The site on this bacteriocin immunity protein from Lactobacillales posed a mixed chemical problem. Its helices presented acidic and polar side chains right beside hydrophobic ones, so a binder had to cover a greasy surface without stranding the neighboring charges. The binder was a 121-residue nanobody (VHH). All structures and binding effects described here were computed, and none were measured.

Target: MMESQKAEEMMDQISQAYGDKEIQELPEVQKFLLVNAQLLEKTEACGLVATKICKEIALYAFSHQRSFPKALGELHSQLKHEAMKYDATAMAAILLPVWF

Starting nanobody: QVQLVESGGGLVQAGDSLRLSCAASGLTLSSYNMGWFRQAPGREREFVASIRKSGRTLYGTDSVKGRFAISRDNAKNTMYLQMNSLKPEDTAVYYCAALGILILGYDALYWGQGTQVTVSS

Computed backbone of the complex, before any changes:
Amino acid sequence: MMESQKAEEMMDQISQAYGDKEIQELPEVQKFLLVNAQLLEKTEACGLVATKICKEIALYAFSHQRSFPKALGELHSQLKHEAMKYDATAMAAILLPVWF
Amino acid sequence: QVQLVESGGGLVQAGDSLRLSCAASGLTLSSYNMGWFRQAPGREREFVASIRKSGRTLYGTDSVKGRFAISRDNAKNTMYLQMNSLKPEDTAVYYCAALGILILGYDALYWGQGTQVTVSS
Repeated sequence: MMESQKAEEMMDQISQAYGDKEIQELPEVQKFLLVNAQLLEKTEACGLVATKICKEIALYAFSHQRSFPKALGELHSQLKHEAMKYDATAMAAILLPVWF
Repeated sequence: QVQLVESGGGLVQAGDSLRLSCAASGLTLSSYNMGWFRQAPGREREFVASIRKSGRTLYGTDSVKGRFAISRDNAKNTMYLQMNSLKPEDTAVYYCAALGILILGYDALYWGQGTQVTVSS
């Protein structure tokens, strides 16, 4: 897959999470998704962006065990392989807690 | 001044097809991510389909994906939505939009006025 095509697929994945009704009620989540979508548009740095998003999702899950949005878990699942390929040393930081 | 004008709506029977058009003026359609949205009375507006500058398409639901096809004609500066096997649940006002980087309507730059599609059983 060409890098520009991968970046567009990733943008679609971010957009779908951003549009989720549960996520639309969470300004802090919308904020980190938007910031990373803008970074992806400017740079097409798929590995970096996937890593940043997965780290933010893992931190959110740790802090919000009772209220973790399903769409955020779906986004993490979609992005984690690309994040792990980019930075293997970040594996522990991007894994979701086992209780999700 | 940017203007998006939808056309092609109407009253049809279940199983029929319609082709919606979105003619653009004041912008070059191929320079934007473009999309179709719909809103039925008493419901929230929902994403139907989009086409990115690159031509990559995205559809809102599996039901739509199998029946609807988005396309554009850059020479005519017009976007289309081919709607096949129409069902009463497709009854809505359909809008075209020029979109930002989040193509699900959350950062839409321009909206059309809408065209009514009514599907009777």

Numbering runs sequentially along each chain, with no antibody scheme. In the starting model, R52, S54, R56 and L58 of the nanobody's CDR2 faced the target's acidic E8, E9 and D12. In CDR3, I101, L102, L104 and Y106 covered a more mixed surface, including target I14, Y18, L34 and A37. Framework E44 formed a salt bridge with target K21.

Each round edited the reference, meaning the best design so far, and was compared with it. Every edited position belongs to the nanobody.

## Round 1: L58→S/I101→P

L58→S/I101→P was predicted to diminish binding. L58 had rested against target D12, and I101 against target A37, Q38 and E41. The variant could not be placed reliably on the target. Both edits removed hydrophobic bulk, but their effects could not be separated, and the starting design remained the reference.

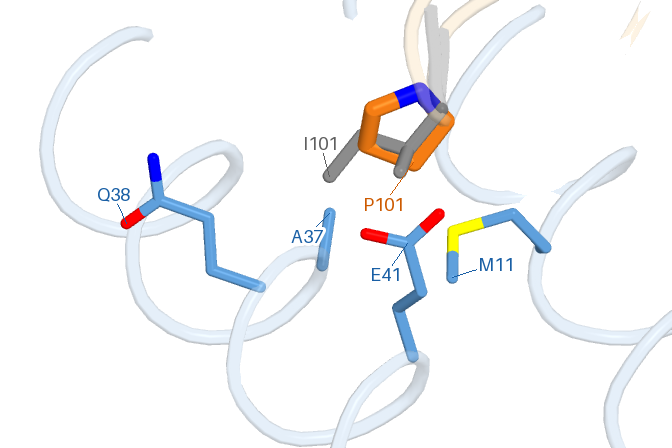
I101→P beside target M11, A37, Q38 and E41, with the old side chain gray, the new one orange and target residues blue. These views use one predicted model apiece and draw its polar contacts as dashes; the discussion ignores those that don't recur across predictions.

## Round 2: L58→Y

On its own, L58→Y was computed to be unfavorable. Leucine's contact with target D12 gave way to an uncertain binding mode. An aromatic ring may have been too bulky for this CDR2 position, so leucine stayed.

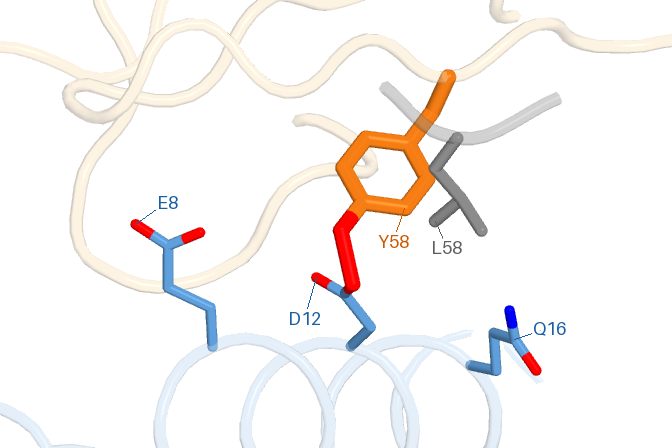
L58→Y with target E8, D12 and Q16.

## Round 3: S54→N

S54→N, also in CDR2, was predicted to diminish binding. Serine had hydrogen-bonded to target E8. Asparagine can donate such a bond too, but its longer reach may have spoiled the geometry. No dependable model of the complex emerged to check this.

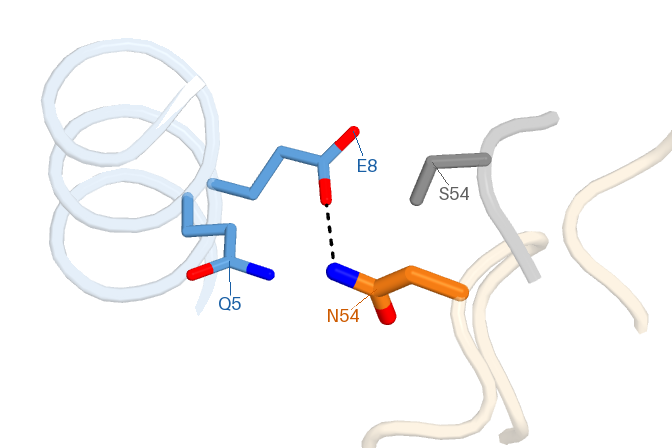
S54→N near target Q5 and E8.

## Round 4: S54→D

The computed effect of S54→D was unfavorable, again with no trustworthy placement. Aspartate replaced the hydrogen-bond donor facing target E8 with a negative charge, so repulsion plausibly added to any problem of size. Serine was kept.

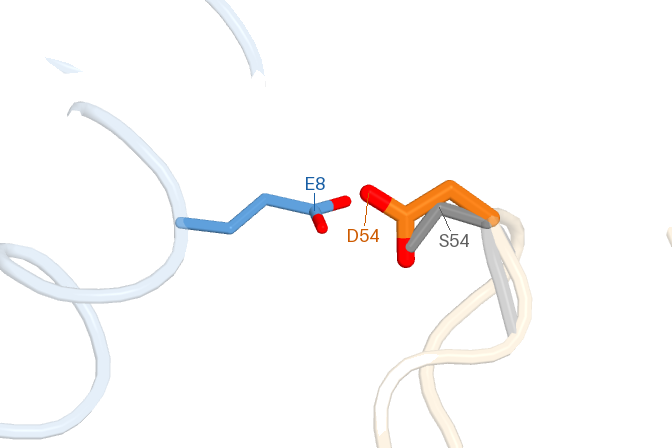
S54→D, laid onto the earlier design's pose, with target E8.

## Round 5: R52→F/I101→Y

Together, R52→F/I101→Y were predicted to diminish binding. R52 had formed a salt bridge with target D12 while touching E8 and M11, and phenylalanine cannot pair with a charge that way. Tyrosine meanwhile added bulk where I101 had met target A37, Q38 and E41. The variant's position was unresolved, either edit could have been responsible, and both were dropped.

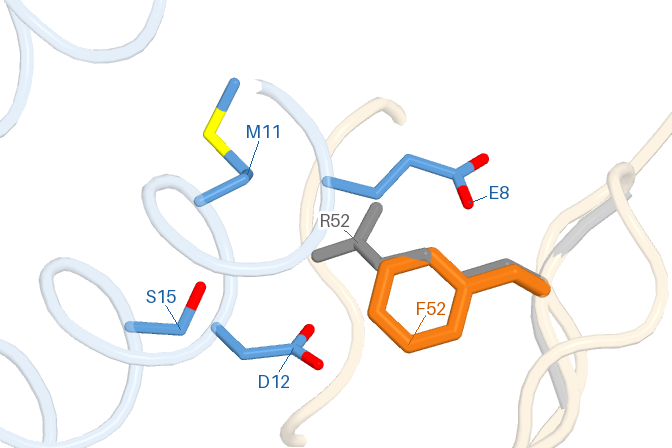
R52→F, laid onto the earlier design's pose, with target E8, M11, D12 and S15.

## Round 6: Y106→P

In CDR3, Y106→P was predicted to boost binding. Tyrosine had touched target Y18 and Q24, whereas proline touched only Q24, so the contacts did not explain the gain. Proline restricts the backbone and may have steadied the loop in a useful shape. This variant became the reference.

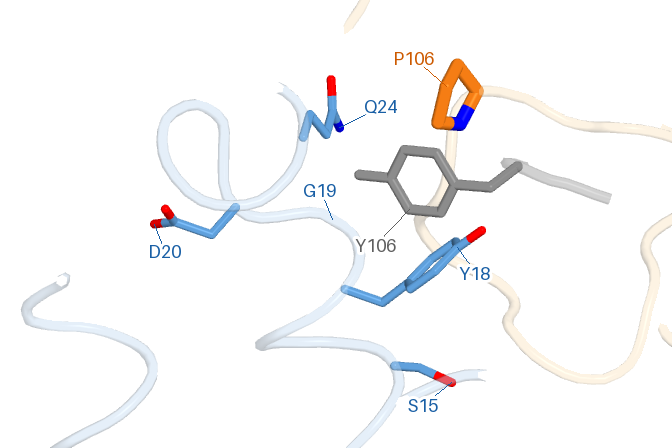
Y106→P with target S15, Y18, G19, D20 and Q24.

## Round 7: L102→V

L102→V was computed to be unfavorable. Leucine had nestled among target I14, S15, Y18, L34 and A37. Valine kept S15, Y18 and L34 but lost I14 and A37, suggesting that it was too short to fill this largely hydrophobic hollow. Leucine stayed.

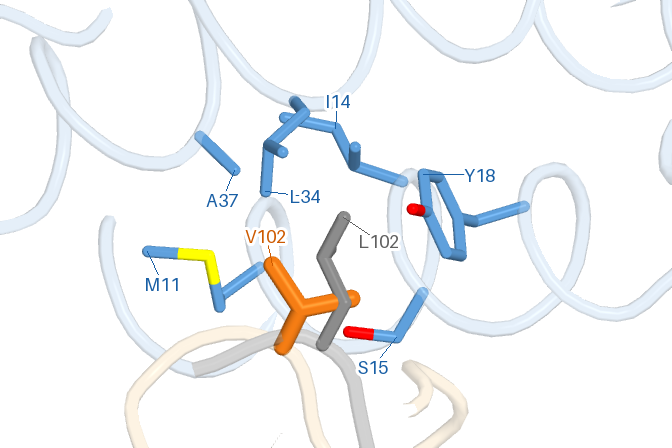
L102→V among target M11, I14, S15, Y18, L34 and A37.

## Round 8: G105→L

Predicted binding was diminished by G105→L. Glycine had only grazed target Y18 and G19, while leucine settled against Y18, so a fuller contact did not make a better design. Glycine allows backbone angles that leucine resists, and CDR3 may have needed that freedom next to P106. The edit was discarded.

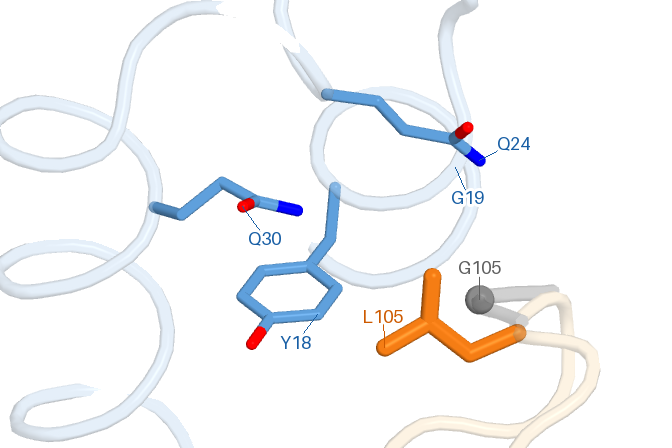
G105→L near target Y18, G19, Q24 and Q30.

## Round 9: I101→R/L102→I

I101→R/L102→I was computed to be strongly unfavorable. Arginine kept the contact with target E41 and formed a salt bridge with the target's E44, but gave up A37 and Q38. Isoleucine retained only target A37 from leucine's hollow.

Elsewhere, the backbone of nanobody Y59 gained a hydrogen bond to target Q16, while the nanobody's own E44 lost its bridge to target K21 and P106 left target Q24. The binder seemed to have shifted, with new polar contacts failing to repay the lost packing. Neither edit was kept.

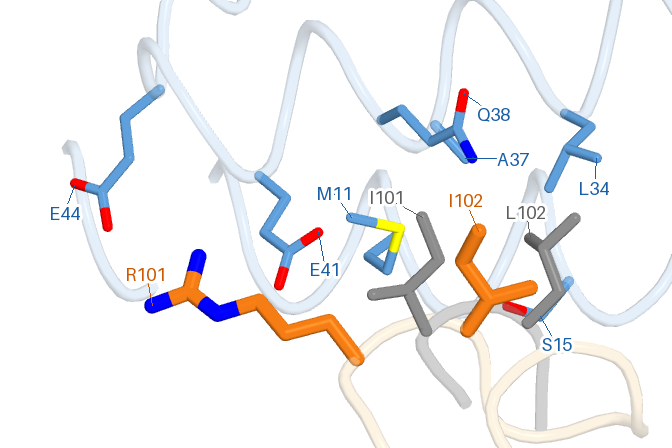
I101→R/L102→I with target M11, S15, L34, A37, Q38, E41 and E44.

## Round 10: L104→M

L104→M was computed to be favorable and gave the next reference. Methionine kept leucine's contacts with target S15 and Q16 and also reached G19. Glycine leaves an open patch on a helix, which a slender, flexible side chain could plausibly cover.

The backbone hydrogen bond to target S15 passed from nanobody I103 to L102, and I103 now leaned against S15. The salt bridge from framework E44 to target K21 disappeared, so it was apparently dispensable.

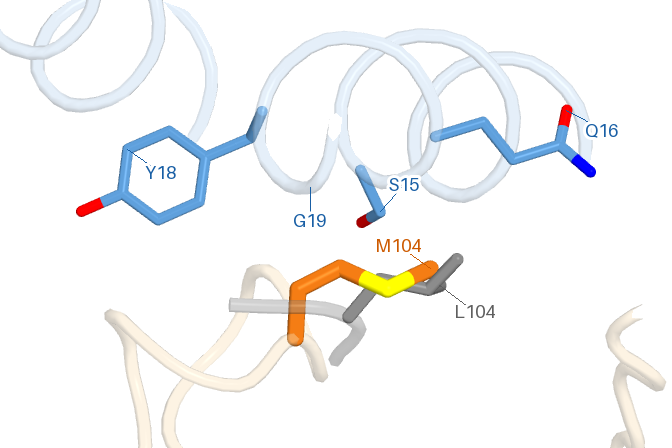
L104→M with target S15, Q16, Y18 and G19.

## Round 11: L102→F

L102→F was predicted to diminish binding sharply. Phenylalanine touched the same target residues as leucine but lost the backbone hydrogen bond to S15. Nanobody R52 and I103 also lost their contacts with target S15, and M104 came off G19, although R52 gained a contact with E8. The larger ring may have pushed its neighbors out of position. The reference stood.

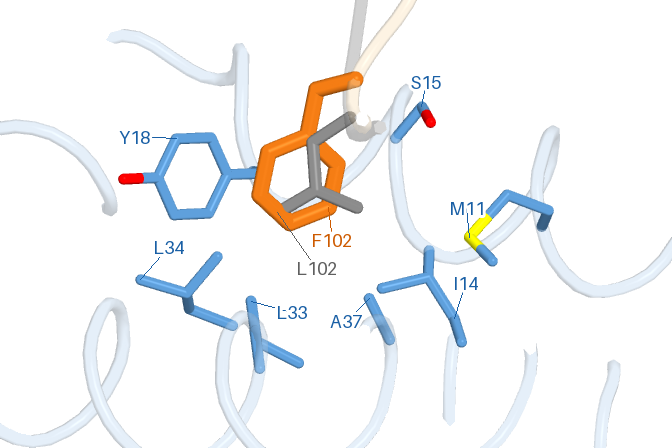
L102→F among target M11, I14, S15, Y18, L33, L34 and A37.

## Round 12: K53→R/I103→L

The pair K53→R/I103→L was predicted to boost binding. In CDR2, arginine only brushed target E41, as lysine had. In CDR3, leucine lay against target S15, as isoleucine had. The gain appeared at nanobody M104, which now reached target Y18, hinting at a small adjustment of the loop. Neither edit could be credited alone, and both entered the reference.

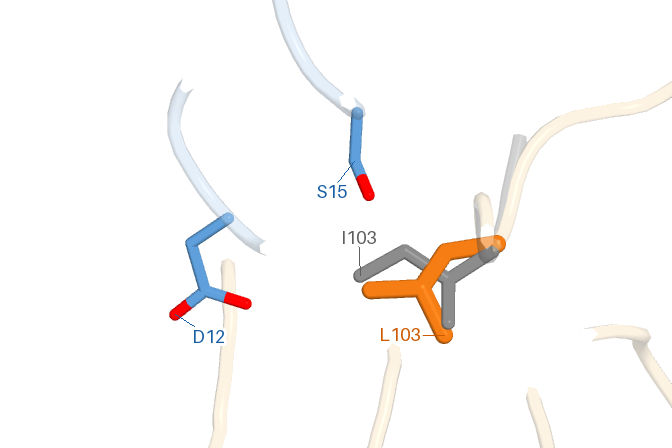
I103→L beside target D12 and S15.

## Round 13: L103→N/M104→L

L103→N/M104→L was computed to be highly unfavorable. L103 had covered target S15, and M104 had spanned S15, Y18 and G19, but the variant had no reliable binding mode. It made one hydrophobic position polar and undid the edit from round 10, so both changes may have contributed. Neither was retained.

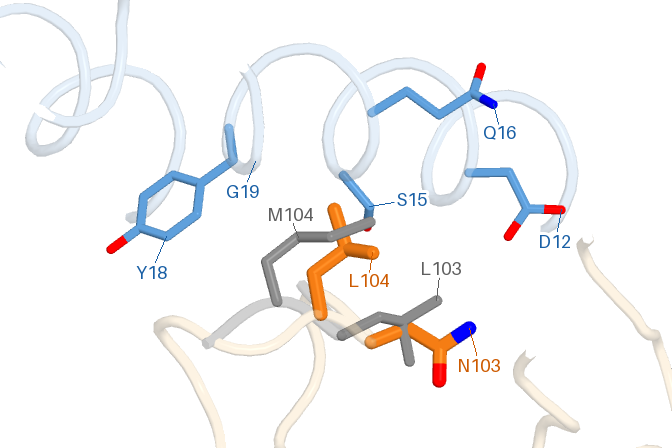
L103→N/M104→L with target D12, S15, Q16, Y18 and G19.

## Round 14: L102→V

Made on the current reference, L102→V was predicted to diminish binding greatly. Valine held the backbone hydrogen bond to target S15 and still touched Y18 and L34, but again missed I14 and A37. Nanobody R53 picked up a contact with target M1, which evidently did not compensate for an underfilled hollow. Leucine stayed.

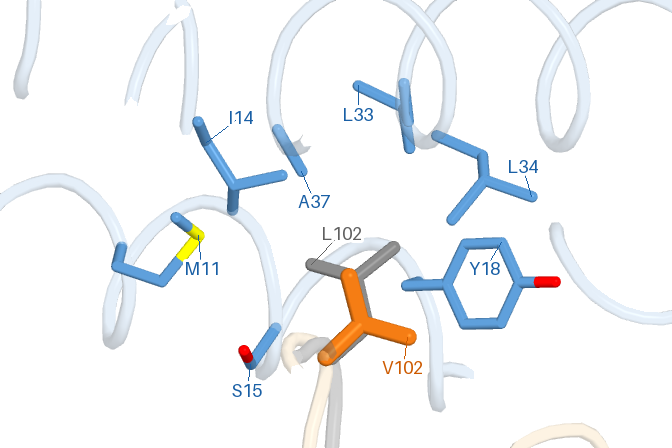
L102→V with target M11, I14, S15, Y18, L33, L34 and A37.

## Round 15: L102→F

In the same background, L102→F was computed to be very unfavorable and was set aside. Where leucine had filled the hollow and bonded to target S15 through its backbone, phenylalanine gave no dependable placement. With smaller, larger and differently branched replacements all faring worse, shape seemed to matter here beyond hydrophobicity.

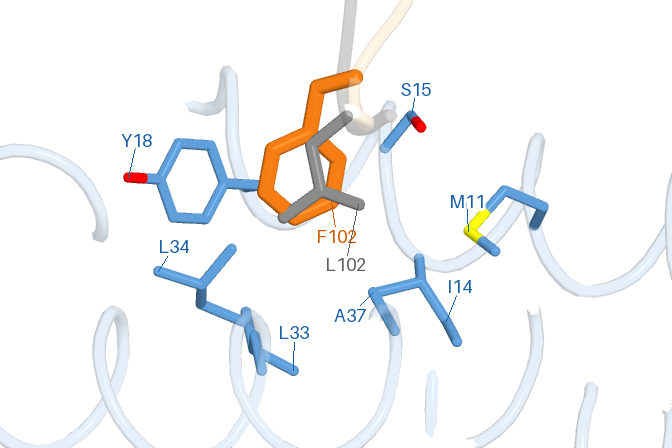
L102→F with target M11, I14, S15, Y18, L33, L34 and A37.

## Round 16: M104→Y

M104→Y was predicted to diminish binding substantially. Tyrosine kept target S15 and G19 but traded Y18 for Q16, and nanobody R52 lost its hydrogen bond to S15. A rigid ring probably followed the helix surface less well than methionine, which was kept.

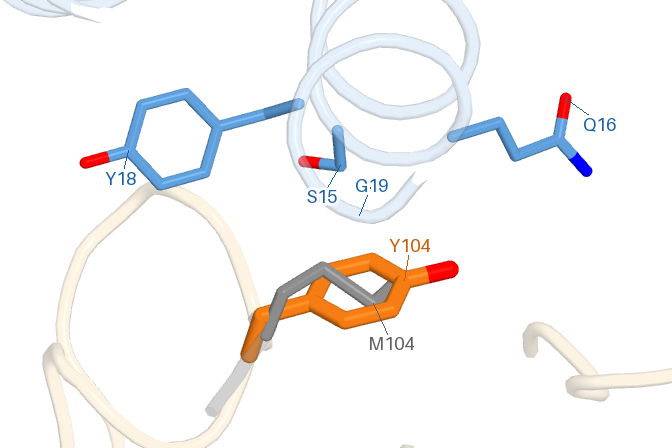
M104→Y with target S15, Q16, Y18 and G19.

## Round 17: I101→P

Alone, I101→P was computed to be strongly unfavorable. Proline kept target E41 and gained M11 but lost A37 and Q38, while nanobody R53 reached target M1. Unlike at position 106, proline here seemed to sacrifice useful packing, and it may have distorted the backbone next to L102. Isoleucine stayed.

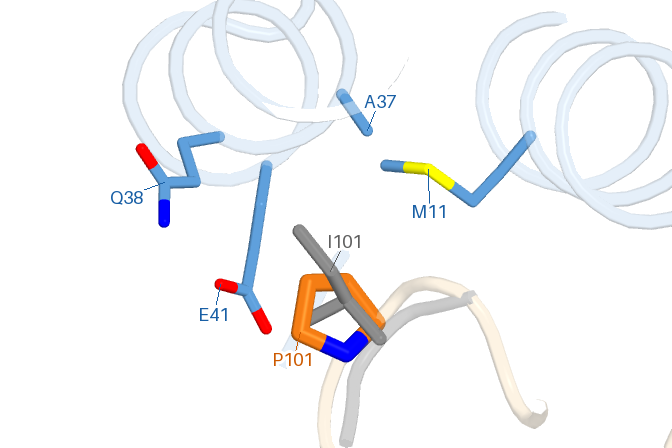
I101→P with target M11, A37, Q38 and E41.

## Round 18: R52→L/M104→L

R52→L/M104→L was predicted to diminish binding markedly. R52 had touched target M11, formed a salt bridge with D12 and hydrogen-bonded to S15, and a leucine side chain can make neither polar interaction. The other edit removed the methionine covering target S15, Y18 and G19. The complex could not be modeled with confidence, and the loss could not be assigned to either edit.

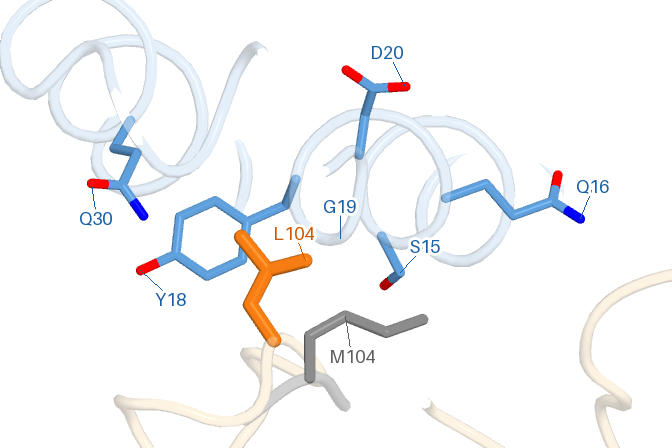
M104→L, laid onto the earlier design's pose, with target S15, Q16, Y18, G19, D20 and Q30.

## The resulting design

The best design overall came from round 12 and carried K53→R/I103→L/L104→M/Y106→P. Its predicted binding was far better than that of the start, and its interface was modeled with confidence.

Final nanobody: QVQLVESGGGLVQAGDSLRLSCAASGLTLSSYNMGWFRQAPGREREFVASIRRSGRTLYGTDSVKGRFAISRDNAKNTMYLQMNSLKPEDTAVYYCAALGILLMGPDALYWGQGTQVTVSS

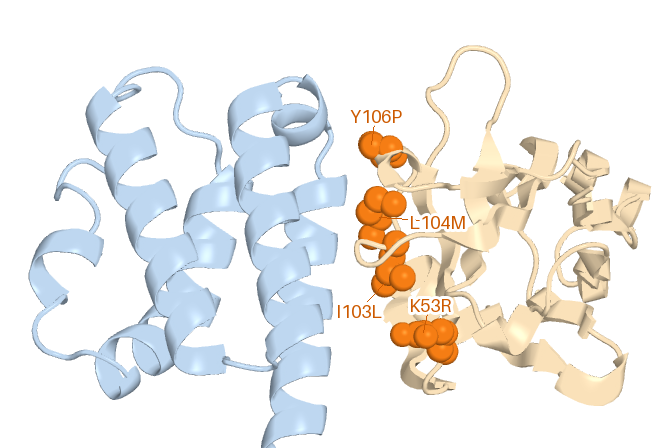
The whole final complex, with the target pale blue, the nanobody pale orange and side chains that differ from the start as orange spheres.

## What this target wants

The predictions favored positive charges and hydrogen-bond donors facing the target's acidic stretch. Nanobody R52 and R56 paired with target D12, a small S54 bonded to E8, and L58 lay over D12 and Q16. R56 was never edited and R52 only alongside other edits, so their case rested mainly on the modeled contacts.

In CDR3, the predictions favored well-fitted, nonaromatic hydrophobic side chains. These were leucine at 102 in the hollow lined by target I14, Y18, L34 and A37, isoleucine at 101 against A37, Q38 and E41, and flexible methionine at 104 across S15, Y18 and G19. G105 and P106 probably helped shape the loop, with P106 finally resting on target Y18. L103 and R53 were supported only as a pair.

The predictions argued against aromatic rings at 58, 102 and 104, valine at 102, proline at 101, leucine at 105, and asparagine or aspartate at 54. They also disfavored trading the CDR3 packing for a new salt bridge at the edge of the site.